# Mutating a minibinder against a pentatricopeptide repeat protein

The target is a pentatricopeptide repeat-containing protein from Fagaceae.

Target sequence: MSELERQEEFALAVKVFKVIRKQDWYRPDAYLYKDLIISLAKCQKMDDAMQLWEDMRKENLFPDSQTYTEMIRGFLRQGSPADAMNIYEDMMKSPEPPEELPFRILLKGLLPHPLLRNRVKQDFEELFPERHVYDPPEEIFGLR

Starting binder: NKSLKEEKKKFLEILEIVLEVLERVEGSSELIKELKKAANIISKSDDTDIIKKIITSALDKFFAFVLKKFNNQ

The two are predicted to dock like this:
Amino acid sequence: MSELERQEEFALAVKVFKVIRKQDWYRPDAYLYKDLIISLAKCQKMDDAMQLWEDMRKENLFPDSQTYTEMIRGFLRQGSPADAMNIYEDMMKSPEPPEELPFRILLKGLLPHPLLRNRVKQDFEELFPERHVYDPPEEIFGLR
Amino acid sequence: NKSLKEEKKKFLEILEIVLEVLERVEGSSELIKELKKAANIISKSDDTDIIKKIITSALDKFFAFVLKKFNNQ
């Protein structure tokens, strides 16, 4: 199966989802939202991913760490650090404690944005005091 | 809408869209058979709650199938 054919099949499923989510009788679960949001973000469909994100939140379903990570990664790849920071701020307000990976993705993606990066670095060092963050121009390998 | 006939028509139209999509998806023949059975049951039922349960189950299976296929490369 070709990558183009795979993308076309997924796009059709997303179109079906957009139609049926308006129905008051259909309540997608958190796993379906997560899978759709993550898949959309990996395909760089960030507007669609945000729409589903907002729908998920309106239904009082909460993203997990993988969902935050992939949304942050998607916005950074798109060159939208302000949007990535909005996802980050939502993560920091979550009642569940944040995990390490979204910070590492964000700190790498914010290398061109030192003021934003320093804010995230400060939060990361406070939450994970035994971890160290490499500063540029050091090898990227050590950021894990 | 307000009449059972109108609601049935809407649910069956949704299933028809799903079936048309599935015919473009490789490896879907078993799911297509299942959803055609669901459409037949819906067309003969007079209970809106049963119809909603059947269509919801069908949609969940559709999304699970396509997403599993999309994520399995």
């Amino acid at each position: 199966m070709s990558e183009l054919e795979r993308q076309e099949e997924f796009a059709l499923a997303v179109k079906v989802f957009k139609v049926i989510r308006k129905q008051d009788w259909y309540r997608p679960d958190a796993y379906l939202y997560k899978d759709l949001i993550i898949s959309l973000a990996k395909c760089q469909k960030m507007d669609d991913a945000m729409q589903l994100w907002e729908d998920m939140r309106k239904e009082n379903l909460f993203p997990d760490s993988q969902t935050y990570t992939e949304m942050i990664r998607g916005f950074l790849r798109q060159g939208s650090p302000a949007d990535a920071m909005n996802i980050y701020e939502d993560m920091m307000k979550s009642p569940e404690p944040p995990e390490e990976l979204p910070f590492r993705i964000l700190l790498k993606g914010l290398l061109p944005h030192p003021l934003l990066r320093n804010r995230v670095k400060q939060d990361f060092e406070e939450l994970f005091p035994e971890r160290h963050v490499y500063d540029p121009p050091e090898e990227i390998f050590g950021l894990r | 809408n307000k009449s059972l006939k109108e609601e049935k028509k809407k649910f069956l139209e949704i299933l028809e869209i799903v079936l048309e999509v599935l015919e473009r998806v490789e490896g879907s023949s078993e799911l297509i058979k299942e959803l055609k059975k669901a459409a037949n049951i819906i067309s003969k039922s007079d209970d809106t709650d049963i119809i909603k349960k059947i269509i919801t189950s069908a949609l969940d299976k559709f999304f699970a199938f396509v997403l599993k296929k999309f994520n399995n490369q």

All structures and binding outcomes here are computed predictions, not measurements.

## Trial 1: T56S and A64R

On the binder's third helix, Thr56 rests against target Tyr26, while Ala64 has no steady partner. Together, the mutations are predicted to make the binder hold the target better, so this design becomes the reference.

Ser56 keeps its neighbour and hydrogen-bonds to the backbone of target Trp25. Arg64 reaches target Leu32 and forms a salt bridge with Asp29. Either new polar link could explain the gain.

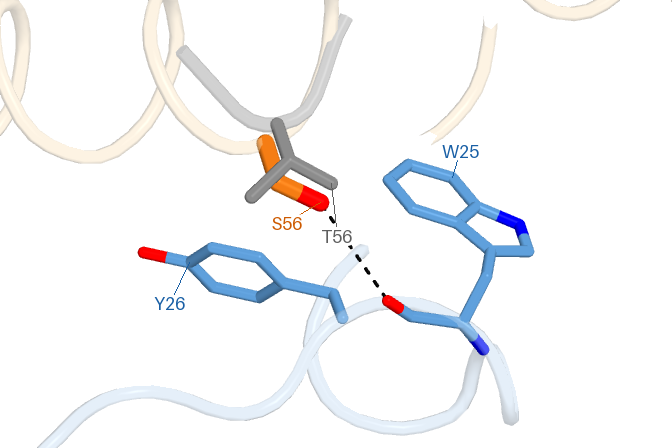
T56S beside target Trp25 and Tyr26, with the old side chain gray, the new one orange and target residues blue. Here and below, any dashes link polar atoms that lie close in one sampled model; the text goes by what most predictions agree on, which may be fewer bonds.

## Trial 2: I17Q and N72E

Binder Ile17, on the first helix, grazes target Val16, and Asn72, on the third, grazes target Arg6. This pair is predicted to bind more loosely than the reference and is dropped.

Gln17 only brushes target Leu12, Glu72 has no lasting contact, and binder Ile14 loses target Trp25. A polar residue at 17 may unsettle the nearby hydrophobic packing.

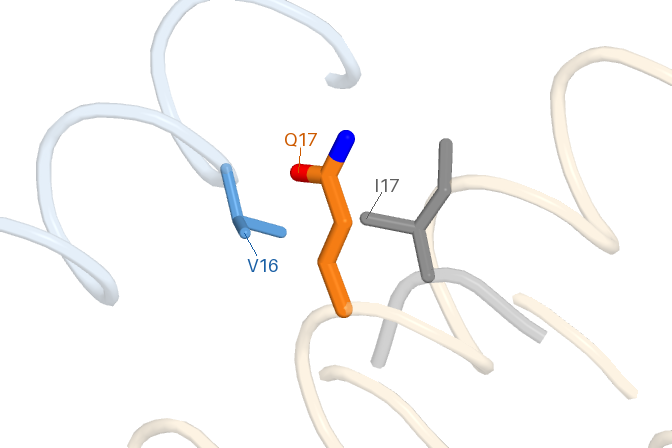
I17Q beside target Val16.

## Trial 3: R24K and F70V

Arg24, on the binder's first helix, skims target Glu8, Glu9 and Leu12. Phe70, late in the third, nestles among target Arg6, Gln7, Phe10, Ser39 and Cys43. Relative to the reference, the mutations greatly weaken the modelled association.

Lys24 settles against target Leu12, but Val70 retains only target Phe10. Valine is probably too small to replace the ring.

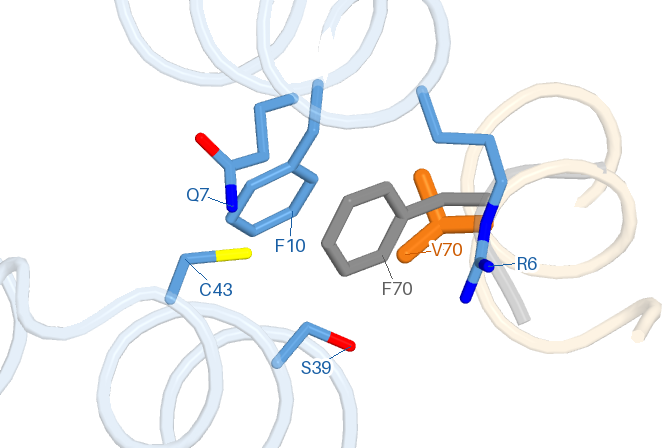
F70V among target Arg6, Gln7, Phe10, Ser39 and Cys43.

## Trial 4: R64I and F70A

Binder Arg64 engages target Asp29 and Leu32, while Phe70 fills the pocket beside target Phe10. The variant is expected to bind far worse.

Ile64 makes no stable contact, and Ala70 scarcely reaches target Arg6 and Phe10. The salt bridge and aromatic packing disappear together, so their costs cannot be separated.

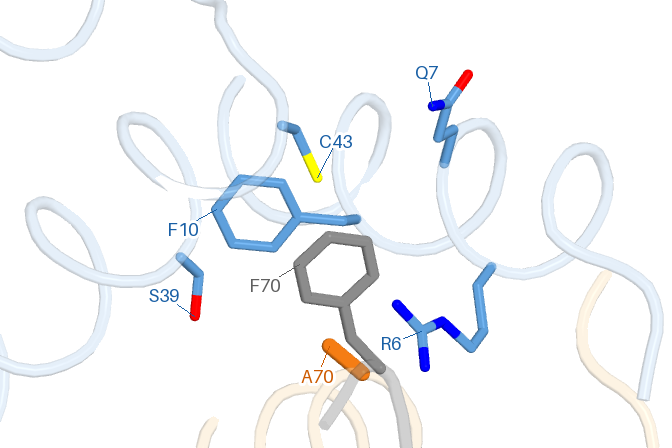
F70A among target Arg6, Gln7, Phe10, Ser39 and Cys43.

## Trial 5: V21I and L67I

Val21, on the binder's first helix, meets target Leu12. Leu67, on the third, lies against target Phe10, Asp35 and Leu36. The predicted consequence is stronger binding, and both mutations join the reference.

Ile21 stays on target Leu12, while Ile67 keeps target Asp35 and Leu36 but gives up Phe10. Binder Arg24 and Asp60 gain packing against target Glu9 and Tyr26, respectively. These conservative changes may help the helices seat, though neither is tested alone.

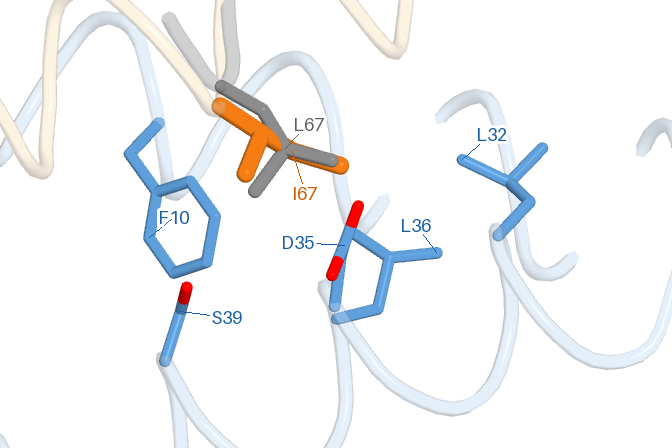
L67I among target Phe10, Leu32, Asp35, Leu36 and Ser39.

## Trial 6: L59V and N71D

On the binder's third helix, Leu59 contacts target Trp25 and Tyr26, and Asn71 hydrogen-bonds to target Ser39. The prediction is a large loss of affinity.

Val59 trades target Trp25 for Ile20, and Asp71 loses the hydrogen bond. Both the shorter hydrophobe and the replacement of an amide by a carboxylate could contribute.

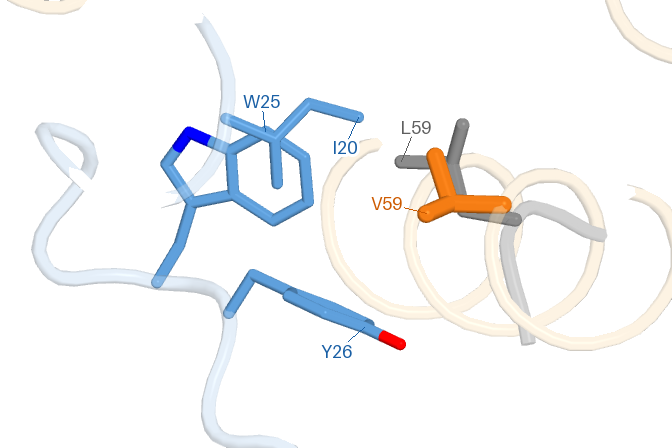
L59V beside target Ile20, Trp25 and Tyr26.

## Trial 7: E26G and L59P

Glu26, in a binder loop, lightly touches target Met1, while binder Leu59 leans on target Trp25 and Tyr26. These mutations make predicted binding worse.

Gly26 grazes target Glu5. Pro59, like valine, exchanges target Trp25 for Ile20, and contacts along the binder's first helix rearrange. Losing the tryptophan may again matter. Proline can also strain a helix, although this pair suffers less than the previous one.

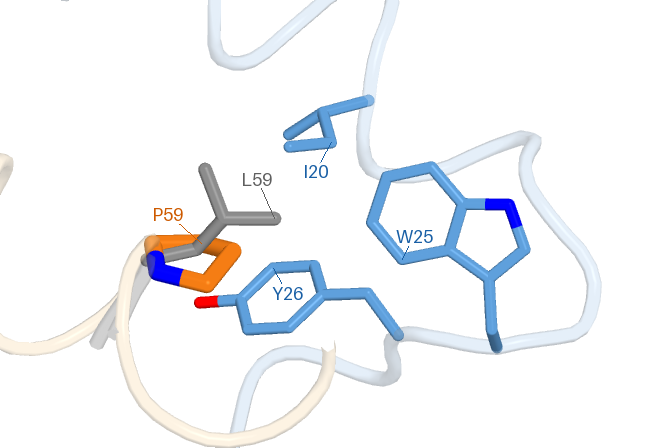
L59P beside target Ile20, Trp25 and Tyr26.

## Trial 8: V66T and N71H

Val66, on the binder's third helix, covers target Ala13, and Asn71 bonds to target Ser39. Computed binding is about level with the reference, which stays.

Thr66 still covers the alanine, and His71 both hydrogen-bonds to the serine and rests against it. Threonine's valine-like shape and histidine's polar ring plausibly preserve the original roles.

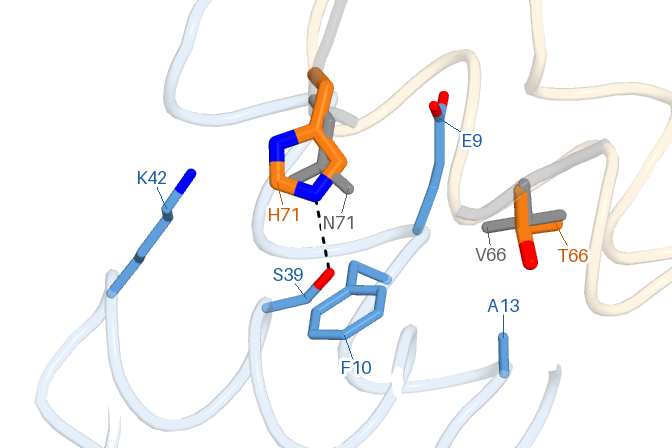
V66T and N71H with target Glu9, Phe10, Ala13, Ser39 and Lys42.

## Trial 9: R64Y and Q73N

Binder Arg64 pairs with target Asp29 and touches Leu32, while the binder's terminal Gln73 lies against target Arg6. Relative to the reference, the modelled association is essentially unchanged, and neither mutation is kept.

Tyr64 hydrogen-bonds to target Asp29 and the Leu32 backbone while keeping the leucine packing, and Asn73 stays on target Arg6. Hydrogen bonds apparently can stand in for the salt bridge.

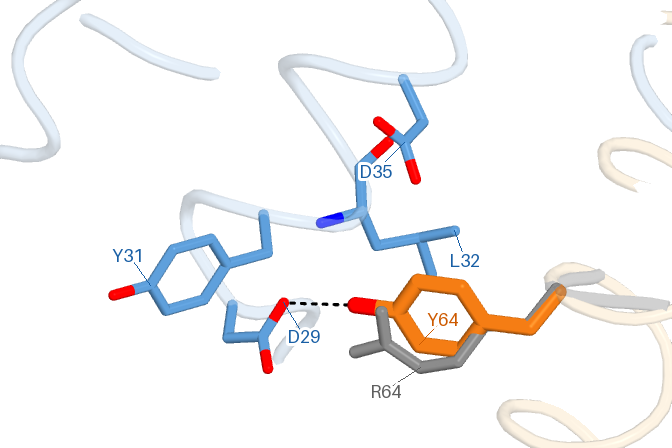
R64Y beside target Asp29, Tyr31, Leu32 and Asp35.

## Trial 10: K10R and R64Y

Lys10, on the binder's first helix, has no steady partner, while Arg64 holds target Asp29 and Leu32. The variant is predicted to bind about equally well, so the reference stands.

Arg10 remains unengaged. Tyr64 repeats its hydrogen bonds and also touches target Tyr31, reinforcing the inference that this position does not need a positive charge.

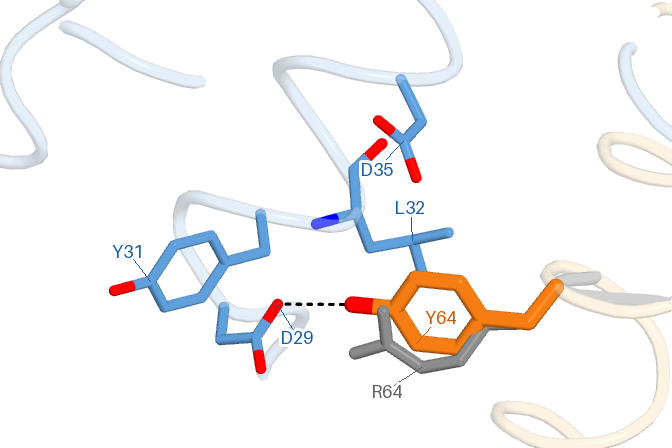
R64Y with target Asp29, Tyr31, Leu32 and Asp35.

## Trial 11: R64L and N71Y

Binder Arg64 and Asn71 make polar links to target Asp29 and Ser39, respectively. The computed consequence of replacing them is much weaker binding.

Leu64 keeps only target Leu32, Tyr71 lies against target Lys42 instead of Ser39, and binder Phe70 also loses that serine. Removing both polar links is a likely cause, since the tolerated substitutions at these positions preserve them.

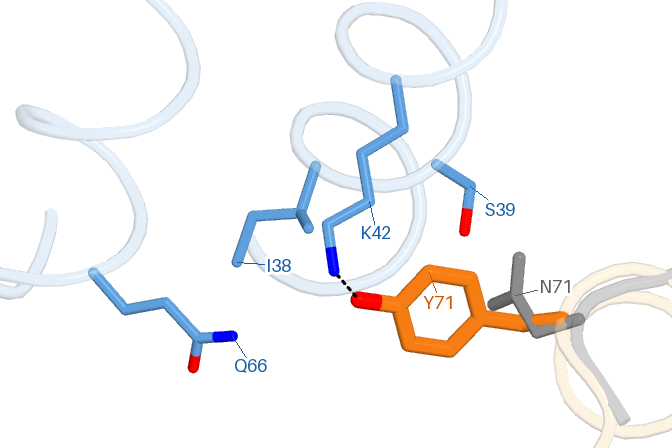
N71Y among target Ile38, Ser39, Lys42 and Gln66.

## Trial 12: E26Y and I55F

Binder Glu26 brushes target Met1, and Ile55, on the third helix, sits against target Trp25. Predicted affinity falls sharply.

Tyr26 contacts target Met1 and hydrogen-bonds to Glu9, and Phe55 spans target Ile20 and Trp25. Binder Ile14, however, loses those last two partners. The larger ring at 55 may crowd it out, but with so much contact gained, the size of the loss is not well explained.

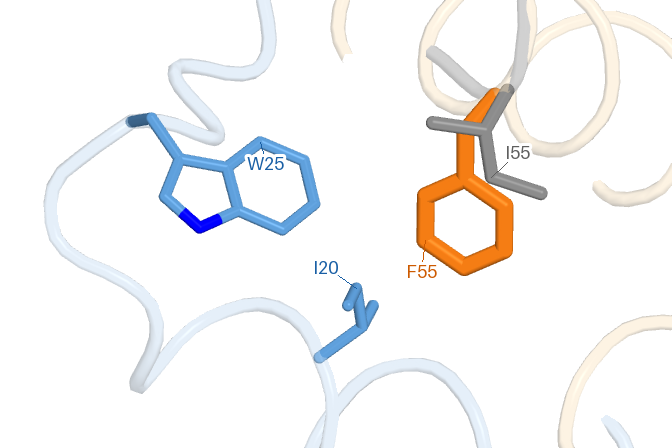
I55F beside target Ile20 and Trp25.

## Trial 13: I14E and I67G

Ile14, on the binder's first helix, touches target Ile20 and Trp25, while Ile67 meets target Asp35 and Leu36. The mutations make the design a far poorer binder in the prediction.

Glu14 forms a salt bridge with target Lys22, and Gly67 hardly reaches the target. The binder shifts, and its Phe11, Ser56 and Leu59 all lose their hold on target Trp25. The new charge pair seemingly cannot replace hydrophobic support on both helices.

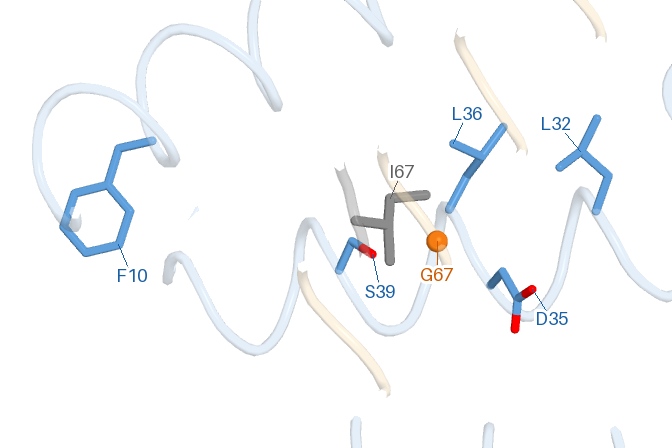
I67G among target Phe10, Leu32, Asp35, Leu36 and Ser39.

## Trial 14: R64T and F70W

Binder Arg64 bridges to target Asp29, and Phe70 occupies the pocket lined by target Phe10, Ser39 and Cys43. This pair is expected to bind much more loosely than the reference.

Trp70 keeps most pocket contacts, losing target Ser39 but adding a backbone hydrogen bond with Arg6. Thr64 merely skims target Leu32. The missing salt bridge may matter as much as the larger ring.

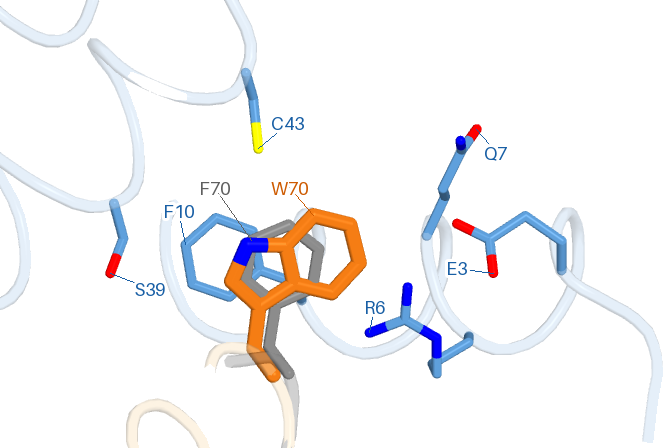
F70W among target Glu3, Arg6, Gln7, Phe10, Ser39 and Cys43.

## Trial 15: F11M and F62V

Phe11, on the binder's first helix, lies against target Trp25, and Phe62, on the third, against target Ala13. Relative to the reference, the predicted association weakens greatly.

Met11 still reaches the tryptophan, but Val62 loses steady contact, and binder Phe63 also leaves target Ala13. One or both rings probably supply packing that their replacements cannot.

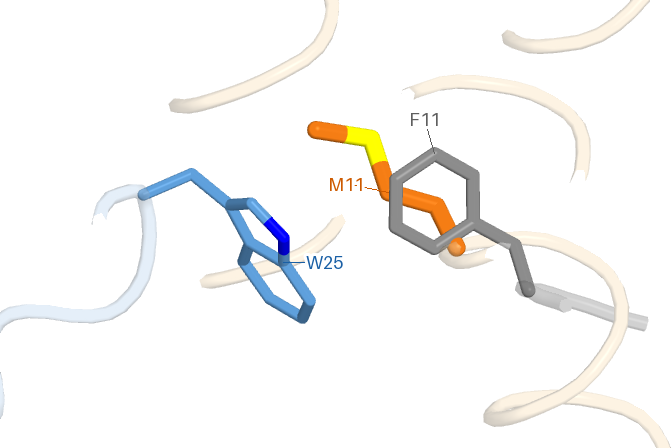
F11M beside target Trp25.

## Trial 16: L59M and F70E

Binder Leu59 rests on target Trp25 and Tyr26, and Phe70 sits in its pocket by target Phe10. The variant is predicted to bind worse.

Met59 keeps both partners and adds target Ile20, although binder Ile14 and Ser56 lose their links to target Trp25. Glu70 retains only target Phe10 and Cys43, which are probably poor neighbours for a carboxylate.

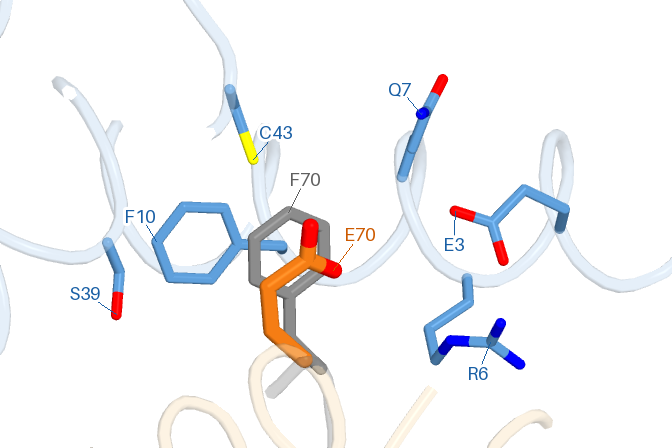
F70E among target Glu3, Arg6, Gln7, Phe10, Ser39 and Cys43.

## What the predictions favor

The best design is the reference from trial 5, carrying V21I, T56S, A64R and L67I. It is predicted to bind far better than the start, with a confidently modelled interface.

Final binder: NKSLKEEKKKFLEILEIVLEILERVEGSSELIKELKKAANIISKSDDTDIIKKIISSALDKFFRFVIKKFNNQ

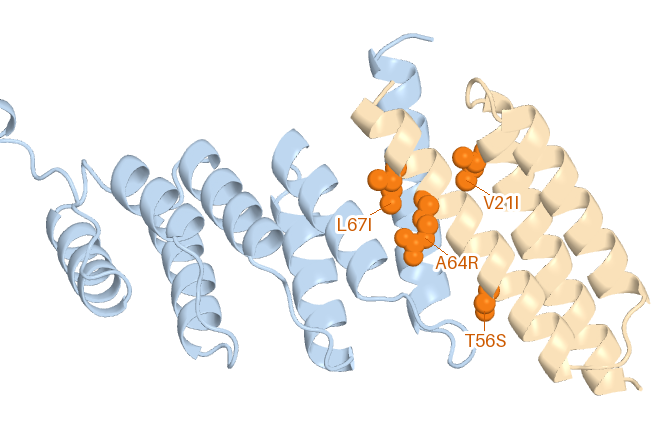
The final complex, with the target pale blue, the binder pale orange and side chains that differ from the start as orange spheres.

The binder's third helix carries most of the interface, supported by the first. Because mutations come in pairs, preferences at single positions remain inferences.

Around target Trp25, the predictions favor a hydrophobic cluster of binder Phe11, Ile14, Ile55 and Leu59, with Ser56 bonding to the tryptophan's backbone and Asp60 to target Tyr26. Further along, they favor aromatic binder Phe62, Phe63 and Phe70, isoleucines at 21 and 67, and a small branched residue at 66. Position 64 does best with a long side chain that bonds to target Asp29, arginine or tyrosine, and position 71 with one that bonds to target Ser39, asparagine or histidine.

In the binder, the predictions argue against shrinking residues 59, 62, 67 or 70, placing acids at 14 or 70, enlarging 55, and giving up the polar links at 64 and 71.